# A helical minibinder against CutA

A phenylalanine stands out in a loop near the end of the target, the bacterial divalent-cation tolerance protein CutA. Serines and positively charged side chains lie around it, and an 81-residue minibinder faces this site with its first and third helices.

Target sequence: MPYVIILVTTSSKEEAEKIGETIVKEKLAASANIIPSIRSFFFWKTKFYDINEALVIFNTRAELWERVKTRITALHSYELPEIIALPIIAGSDKFFNWIEENTLSPSSVSFIPRDKKETGEDRG

Starting binder: GEVEEELIEDVKEVVEEVMEVDDEERELIERMAEDFRNNYPSIAEEAGGGDELTDEDLQKIFDKFLAMLFDEIERRREARQ

This is the structural model for those sequences.
């Protein structure tokens, strides 16, 4: 099963902490590491910005990406938040098992109507 | 219909997997589920745009209801502190 890190830039350390805590508590990610102060250069709506922001780094299952993206988008103060996923190409088996033990299974957060389940495809 | 009850059942199951809810929180969940049930025709109409609901539409309804439950439970827990 593939795993990802998810990078999220937030307007402040406080926002990073709220998002990080929420996602981990809801078992959408196994961990959140916070870099509380980064210096960001970017253009937004034609204006140049040089500001302090924060960065959150999540470790989770690749299959939870859509749930994590949706949840963070709803929590985030920015109109267009930076939320990106990068594949973890390698890690120890013990670390990956820990990620799985501390995150919801993708099937738990997928809604499948009962009539479709009875006709459903069984693929391992 | 049956779909809104299935949504409620599955959302409740996720909440129980994620957190240990107390009696007040369980009562809150039941009240929010009743409100969801009563409003489901409007929720479904808006999500489908008048058309039959797709699996993607149902997933969005699921995600939104789950998030509302988590947000309200957490809001009340923070108010206790």
């Amino acid at each position: 099963m593939p795993y990802v890190i998810i990078l999220v830039t937030t307007s402040s350390k406080e926002e990073a902490e709220k998002i990080g805590e929420t996602i981990v508590k809801e078992k959408l990610a196994a961990s959140a590491n916070i870099i509380p102060s980064i210096r960001s250069f970017f253009f937004w709506k034609t204006k140049f910005y040089d500001i302090n922001e924060a960065l959150v780094i999540f470790n989770t299952r690749a299959e939870l990406w859509e749930r994590v993206k949706t949840r963070i988008t709803a929590l985030h103060s920015y109109e267009l938040p930076e939320i990106i996923a990068l594949p973890i190409i390698a890690g120890s088996d013990k670390f990956f098992n820990w990620i799985e033990e501390n995150t919801l299974s993708p099937s738990s957060v997928s809604f499948i109507p009962r009539d479709k389940k009875e006709t459903g495809e069984d693929r391992g | 219909g049956e779909v809104e009850e299935e949504l409620i059942e599955d959302v409740k199951e996720v909440v129980e997997e994620v957190m240990e809810v107390d009696d007040e929180e369980r009562e809150l969940i039941e009240r929010m589920a009743e409100d969801f049930r009563n409003n489901y025709p409007s929720i479904a109409e808006e999500a489908g745009g008048g058309d039959e609901l797709t699996d993607e539409d149902l997933q969005k309804i699921f995600d939104k209801f789950l998030a509302m439950l988590f947000d309200e439970i957490e809001r009340r827990r923070e108010a206790r502190q």

All structures and binding outcomes here come from computer prediction, not experiment. Each round changes the best design so far and is compared with it.

## The first helix and the target's Phe111 loop

Round 1. Does changing the binder's Asp10 to Tyr make a better or a worse binder?

Result: A far worse one, by prediction. Asp10 packs against target Phe111 and forms a salt bridge with Arg114. Tyrosine keeps the packing and hydrogen-bonds to the backbone of target Ser107 and Ser110, but gives up the bridge, while binder Val3 slips off Phe111. In this setting, the losses seem to outweigh the gains.

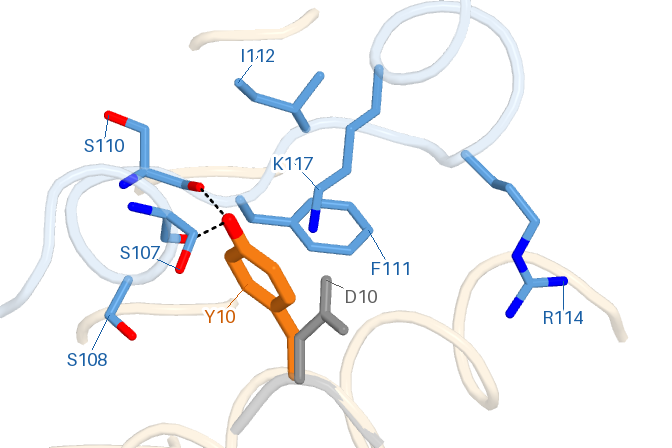
Asp10 to Tyr near target Ser107, Ser110, Phe111 and Arg114, with the old side chain gray, the new one orange and the target blue. Each close-up shows one of several predicted models, with close polar atoms joined by dashes; a bond that most other predictions lack is treated as absent in the text.

Round 2. Is the effect of binder Leu7 to Ile on predicted affinity positive, negative or null?

Result: Positive, and the change is kept. Both side chains rest against target Phe111, so the contacts do not explain the gain. Isoleucine branches closer to the backbone and may fit the ring more snugly.

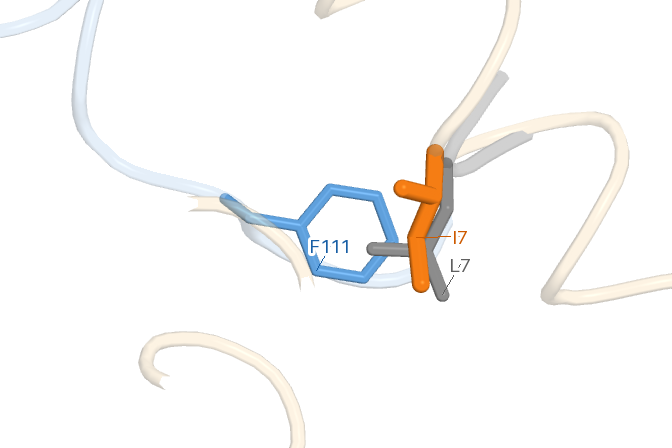
Leu7 to Ile beside target Phe111.

Round 3. With Ile7 in place, would changing Asp10 to Tyr let the binder hold on more firmly?

Result: No, far less firmly in the model. Aspartate's salt bridge to target Arg114 is again removed, and this time no reliable bound arrangement emerges.

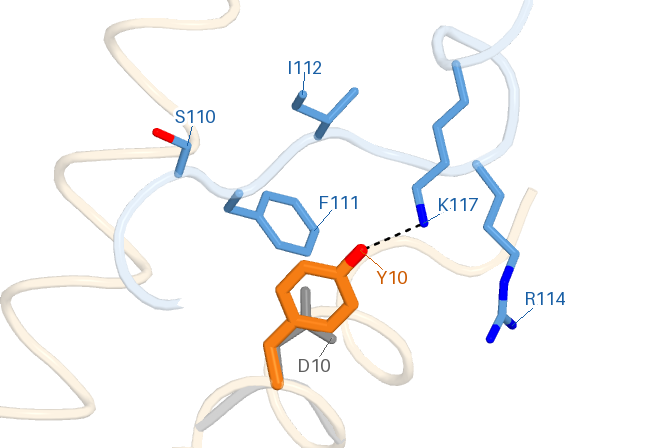
Asp10 to Tyr near target Ser110, Phe111 and Arg114.

Round 4. Is binder Glu6 to Tyr bad news for predicted binding?

Result: Yes, very bad news. Glu6 lies against target Phe111 and Arg114 and hydrogen-bonds to the arginine's backbone. The variant cannot be placed with confidence, perhaps because a bulky, neutral ring suits this positive patch less than a flexible acid does.

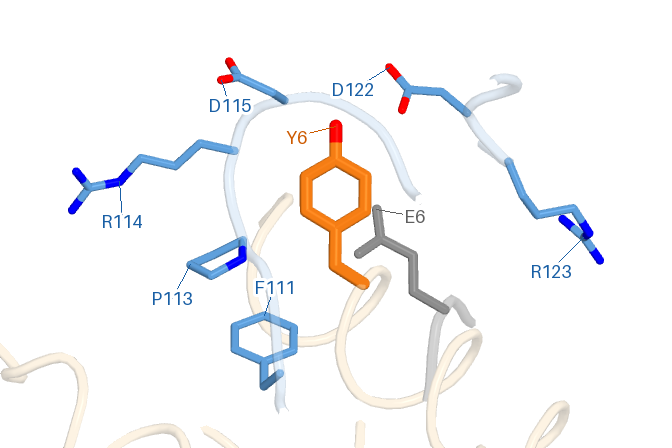
Glu6 to Tyr near target Phe111, Pro113 and Arg114.

## Across the binder's three helices

Round 5. Taken together, are binder Leu58 to Phe, Ala67 to Tyr and Glu78 to Asp a help, a hindrance or neither?

Result: A predicted hindrance. Phe58 adds target Pro113 to leucine's contact with Phe111, and Tyr67 adds target Glu26 to alanine's contact with Arg71. The shorter Asp78, however, loses the salt bridge to target Lys18, and binder Glu17 loses its hydrogen bond to target Ser108. No one change can be blamed.

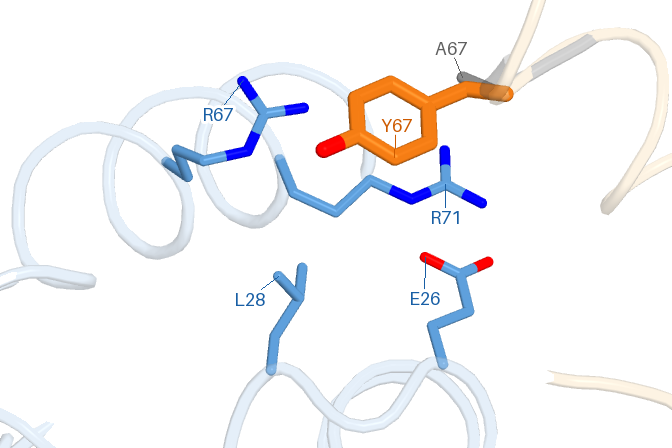
Ala67 to Tyr near target Glu26, Arg67 and Arg71.

Round 6. How does the binder with Asp23 to Glu stack up against the best design so far?

Result: Roughly level in predicted binding, and the change is not kept. Neither acid makes lasting contact with the target from this spot in the second helix, which probably explains the indifference.

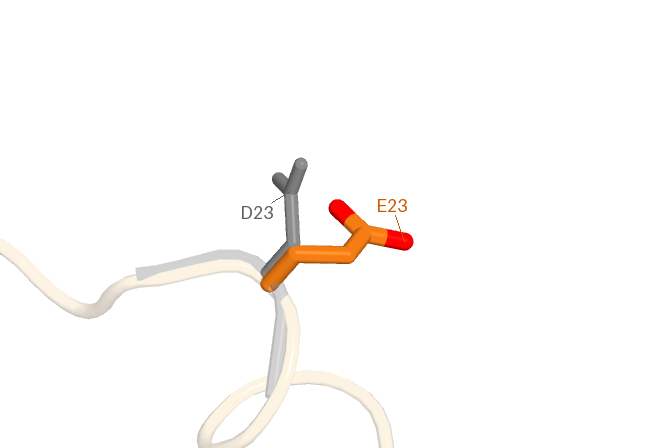
Asp23 to Glu, with no target residue close enough to draw.

Round 7. Do binder Ile7 to Tyr, Val18 to Asp and Gln59 to Val make a better or a worse binder?

Result: A far worse one is predicted, with no trustworthy pose. Tyrosine may crowd target Phe111, where Ile7 sits. Aspartate puts a negative charge where Val18 meets target Glu26 and Leu104. Valine's side chain cannot reproduce Gln59's hydrogen bonds to the backbone of target Val109 and Phe111. Any of these could contribute.

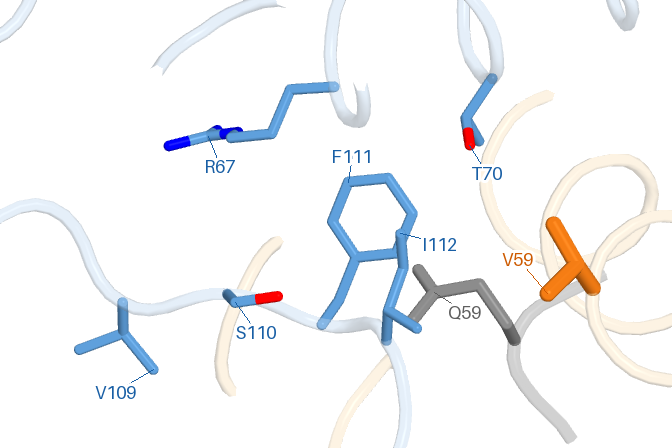
Gln59 to Val near target Arg67, Val109 and Phe111.

## The side chains around target Phe111

Round 8. Is the combined effect of binder Val3 to Ile, Asp10 to Tyr and Phe62 to Val positive, negative or null?

Result: Positive for predicted affinity, and all three changes are kept. Ile3 reaches target Pro113 as well as Phe111. Val62 stays on Phe111 but lets go of target Val109. Tyr10 trades the Arg114 salt bridge for hydrogen bonds to target Arg67 and the Ser108 backbone, and packs against Ser108, Ser110 and Phe111. Binder Glu17 also gains hydrogen bonds to target Ser105.

Tyrosine alone fares badly in rounds 1 and 3, so its neighbours appear to matter. The smaller Val62 may leave room for the ring, though no variant isolates that effect.

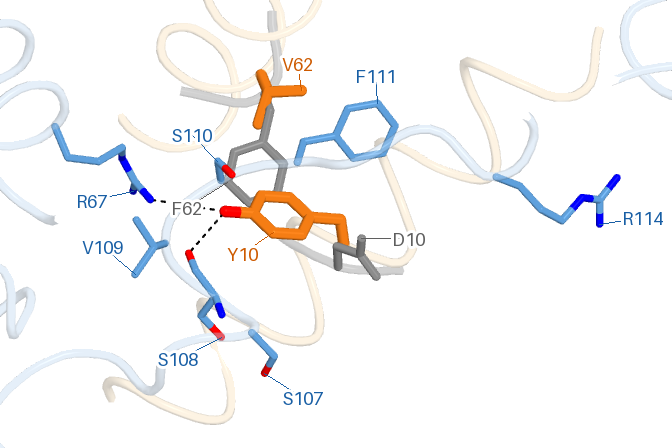
Asp10 to Tyr and Phe62 to Val near target Arg67, Ser108, Ser110 and Phe111.

Round 9. Would Ile7 to Val give the binder a firmer grip?

Result: No, the modelled grip is about as firm as before, and Ile7 stays. Valine still touches target Phe111, and binder Leu58 and Gln59 now pack against it too. Valine shares isoleucine's branching near the backbone, which may matter more here than length.

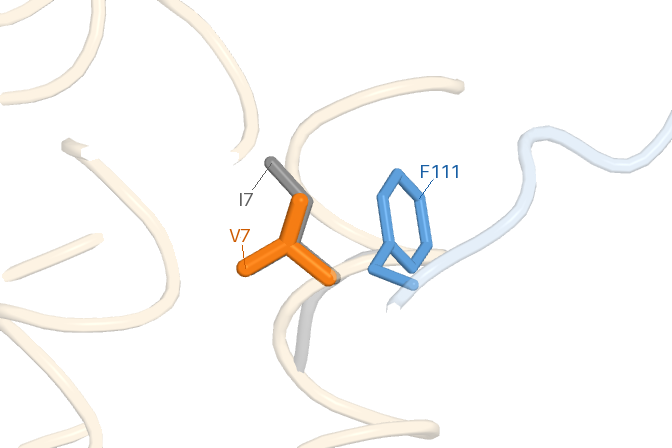
Ile7 to Val beside target Phe111.

## The target's helices and serine-rich stretch

Round 10. Is binder Phe70 to Tyr bad news for binding?

Result: Yes, binding is predicted to weaken. Either ring packs against target Glu26, so the contacts offer little explanation. The added hydroxyl finds no hydrogen bond on the target and may be costly to shield from water.

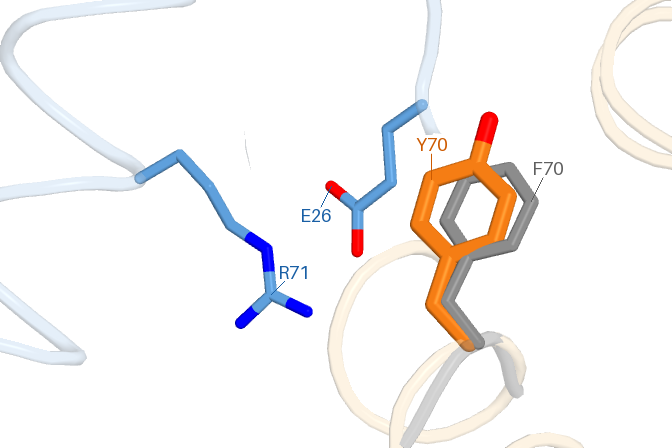
Phe70 to Tyr near target Glu26 and Arg71.

Round 11. What is the verdict on binder Glu17 to Ser: help, hindrance or neither?

Result: A hindrance, the model says. Glu17 packs against target Leu104 and Ser105 and hydrogen-bonds to Ser105 and Ser108. Serine only grazes this area and is probably too short to make those bonds.

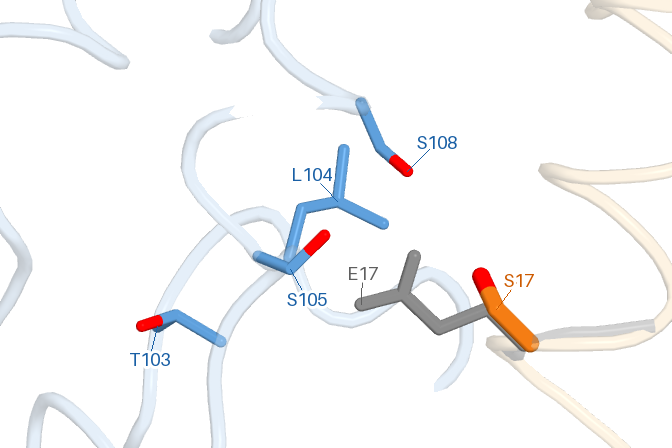
Glu17 to Ser near target Leu104, Ser105 and Ser108.

Round 12. Where does the binder with Ala67 to Phe stand against the best design so far?

Result: Ahead in predicted binding, and the change is kept. Alanine touches only target Arg71, while phenylalanine spreads across the target's Arg67, Thr70 and Arg71. Arginine's long stem and flat tip make good surfaces for a ring, a likely source of the gain. Tyrosine here in round 5 comes with other changes, so the two rings cannot be compared directly.

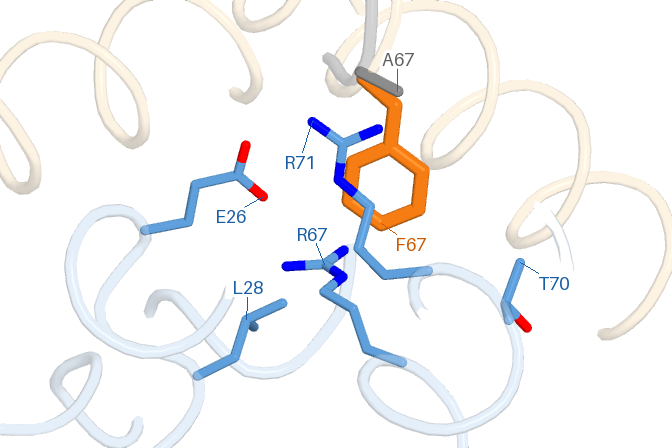
Ala67 to Phe near target Arg67, Thr70 and Arg71.

Round 13. Do binder Ile7 to Trp, Phe70 to Met and Asp71 to Glu add up to a better or a worse binder?

Result: A much worse one by prediction, with no dependable pose. Tryptophan may be too large for Ile7's place on target Phe111, and methionine removes the ring lying on target Glu26. Asp71 pairs with target Arg71 while sitting near the like-charged Glu26, a balance that a longer acid could upset. These effects cannot be separated.

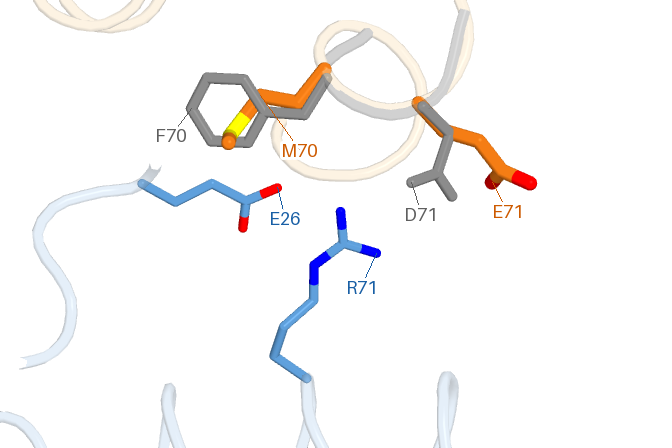
Phe70 to Met and Asp71 to Glu, laid onto the earlier design's pose near target Glu26 and Arg71.

Round 14. Is the joint effect of binder Tyr10 to Leu, Val18 to Met and Phe67 to Leu positive, negative or null?

Result: Strongly negative for predicted affinity, and the binder's position becomes uncertain. Leucine cannot make Tyr10's hydrogen bonds or offer Phe67's flat face to the target's arginines, and methionine adds length where Val18 meets target Glu26. Losing both rings may be the trouble, but no change is tested alone.

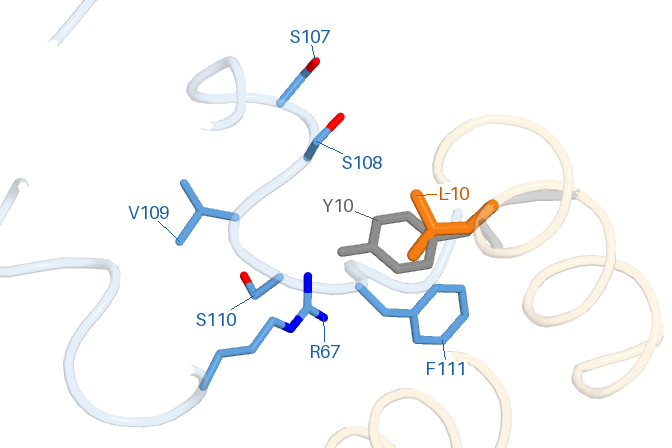
Tyr10 to Leu, laid onto the earlier design's pose near target Arg67, Ser108 and Phe111.

Round 15. Would the binder hold on more firmly with Phe70 to Asn?

Result: No, less firmly in the prediction. Asparagine still meets target Glu26, while the distant binder Glu2 loses its salt bridge to target Arg114. Together with round 10, this suggests that position 70 prefers a nonpolar ring.

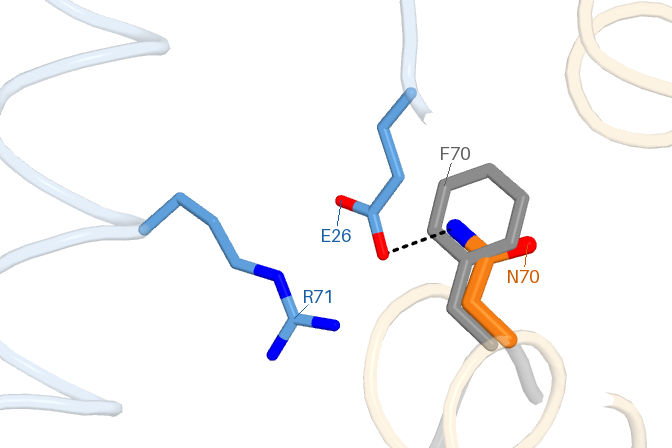
Phe70 to Asn near target Glu26 and Arg71.

## Between target Arg67 and Phe111

Round 16. Is binder Tyr10 to Gln bad news for binding?

Result: Yes, the predicted loss is large. Glutamine still touches target Phe111, but loses the hydrogen bonds to target Arg67 and Ser108 and the packing on Ser108 and Ser110. It bonds instead to the backbone of Ser107 and Ser110, as tyrosine does in round 1. Those bonds seem a poor substitute.

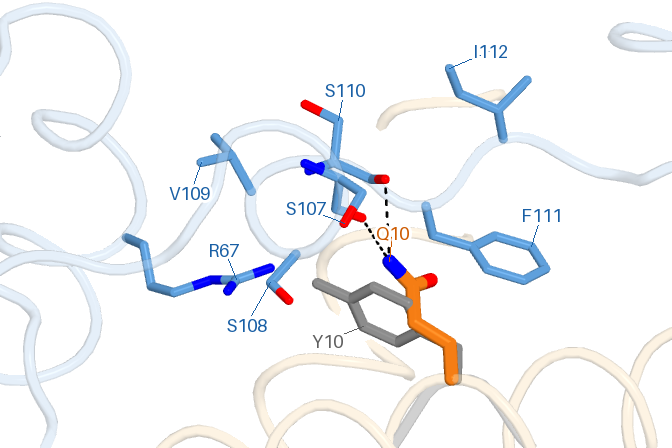
Tyr10 to Gln near target Arg67, Ser107, Ser108, Ser110 and Phe111.

Round 17. Are binder Ile3 to Val, Tyr10 to Asp and Ala79 to Glu a help, a hindrance or neither?

Result: A severe hindrance by prediction, leaving no convincing pose. Ala79 has no regular target contact, whereas Ile3 and Tyr10 both pack on target Phe111. Restoring their starting residues while Val62 remains may leave that ring poorly covered, though Glu79 could also play a part.

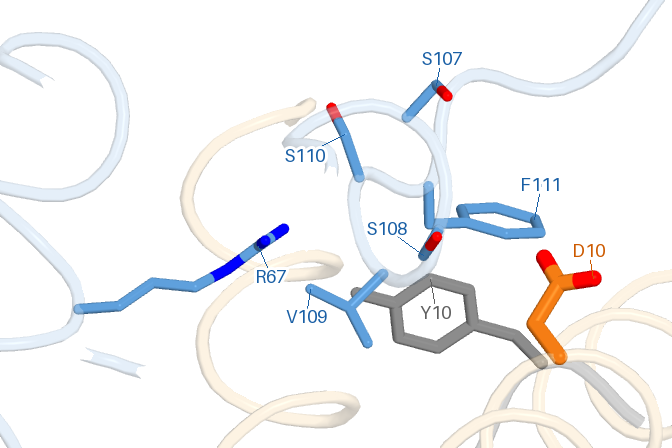
Tyr10 to Asp near target Arg67, Ser108 and Phe111.

Round 18. How does the binder with Tyr10 to Arg, Gln59 to Arg and Asp63 to Glu compare with the best design so far?

Result: Far behind in predicted binding, without a settled pose. The arginines displace Tyr10's bond to target Arg67 and Gln59's bond to the Phe111 backbone, and bring positive charge to an already positive surface. Glutamate lengthens the acid that pairs with target Arg67. Repulsion is plausible, but the cause is not isolated.

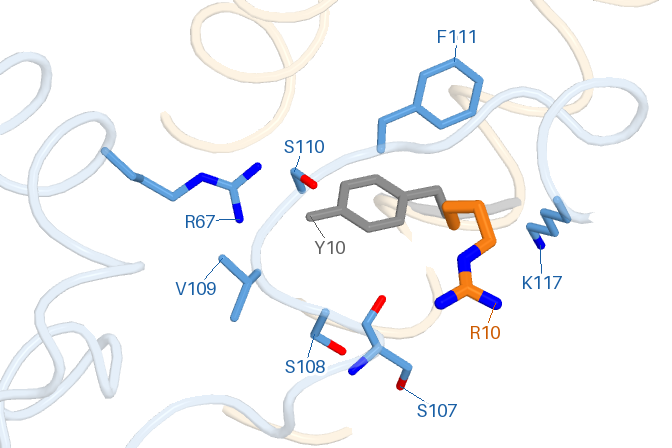
Tyr10 to Arg, laid onto the earlier design's pose near target Arg67, Ser108 and Phe111.

## What the CutA site wants

The best design overall comes from round 12 and carries Val3 to Ile, Leu7 to Ile, Asp10 to Tyr, Phe62 to Val and Ala67 to Phe. It is predicted to bind far better than the start, with a confidently modelled interface.

Final binder: GEIEEEIIEYVKEVVEEVMEVDDEERELIERMAEDFRNNYPSIAEEAGGGDELTDEDLQKIVDKFLFMLFDEIERRREARQ

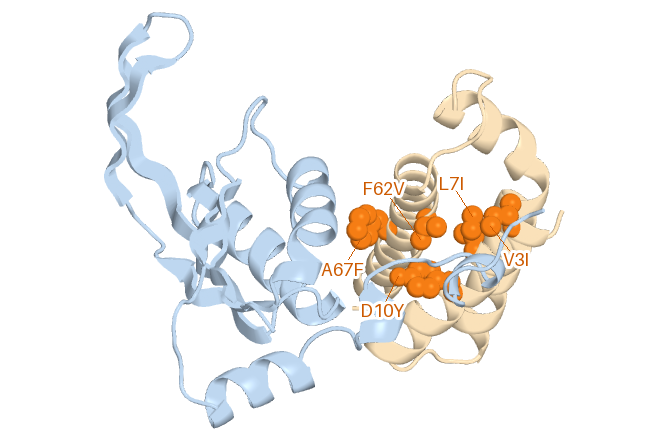
The final complex, with the target pale blue, the binder pale orange and side chains that differ from the start as orange spheres.

The predictions favor branched nonpolar side chains around target Phe111: binder Ile3, Val62, and Ile or Val at position 7. They favor Tyr10, reaching target Arg67 and Ser108, but only in the company of Ile3 and Val62. Phenylalanine suits binder position 67, against the target's arginines, and position 70, against target Glu26.

Polar contacts complete the favored interface. Binder Glu17 reaches the target's serines and Gln59 bonds to the Phe111 backbone. The binder's acids meet the target's bases: Glu2, Glu6 and Glu9 with Arg114, Asp55 with Lys116, Asp63 with Arg67, Asp71 with Arg71, and Glu78 with Lys18. Most of these pairs are not tested individually.

The predictions argue against shortening binder Glu17, placing tyrosine at position 6, making position 70 more polar, or replacing Tyr10 once its neighbours are in place. Large rings at position 7 and added arginines also look unfavorable, though that evidence comes only from combined changes.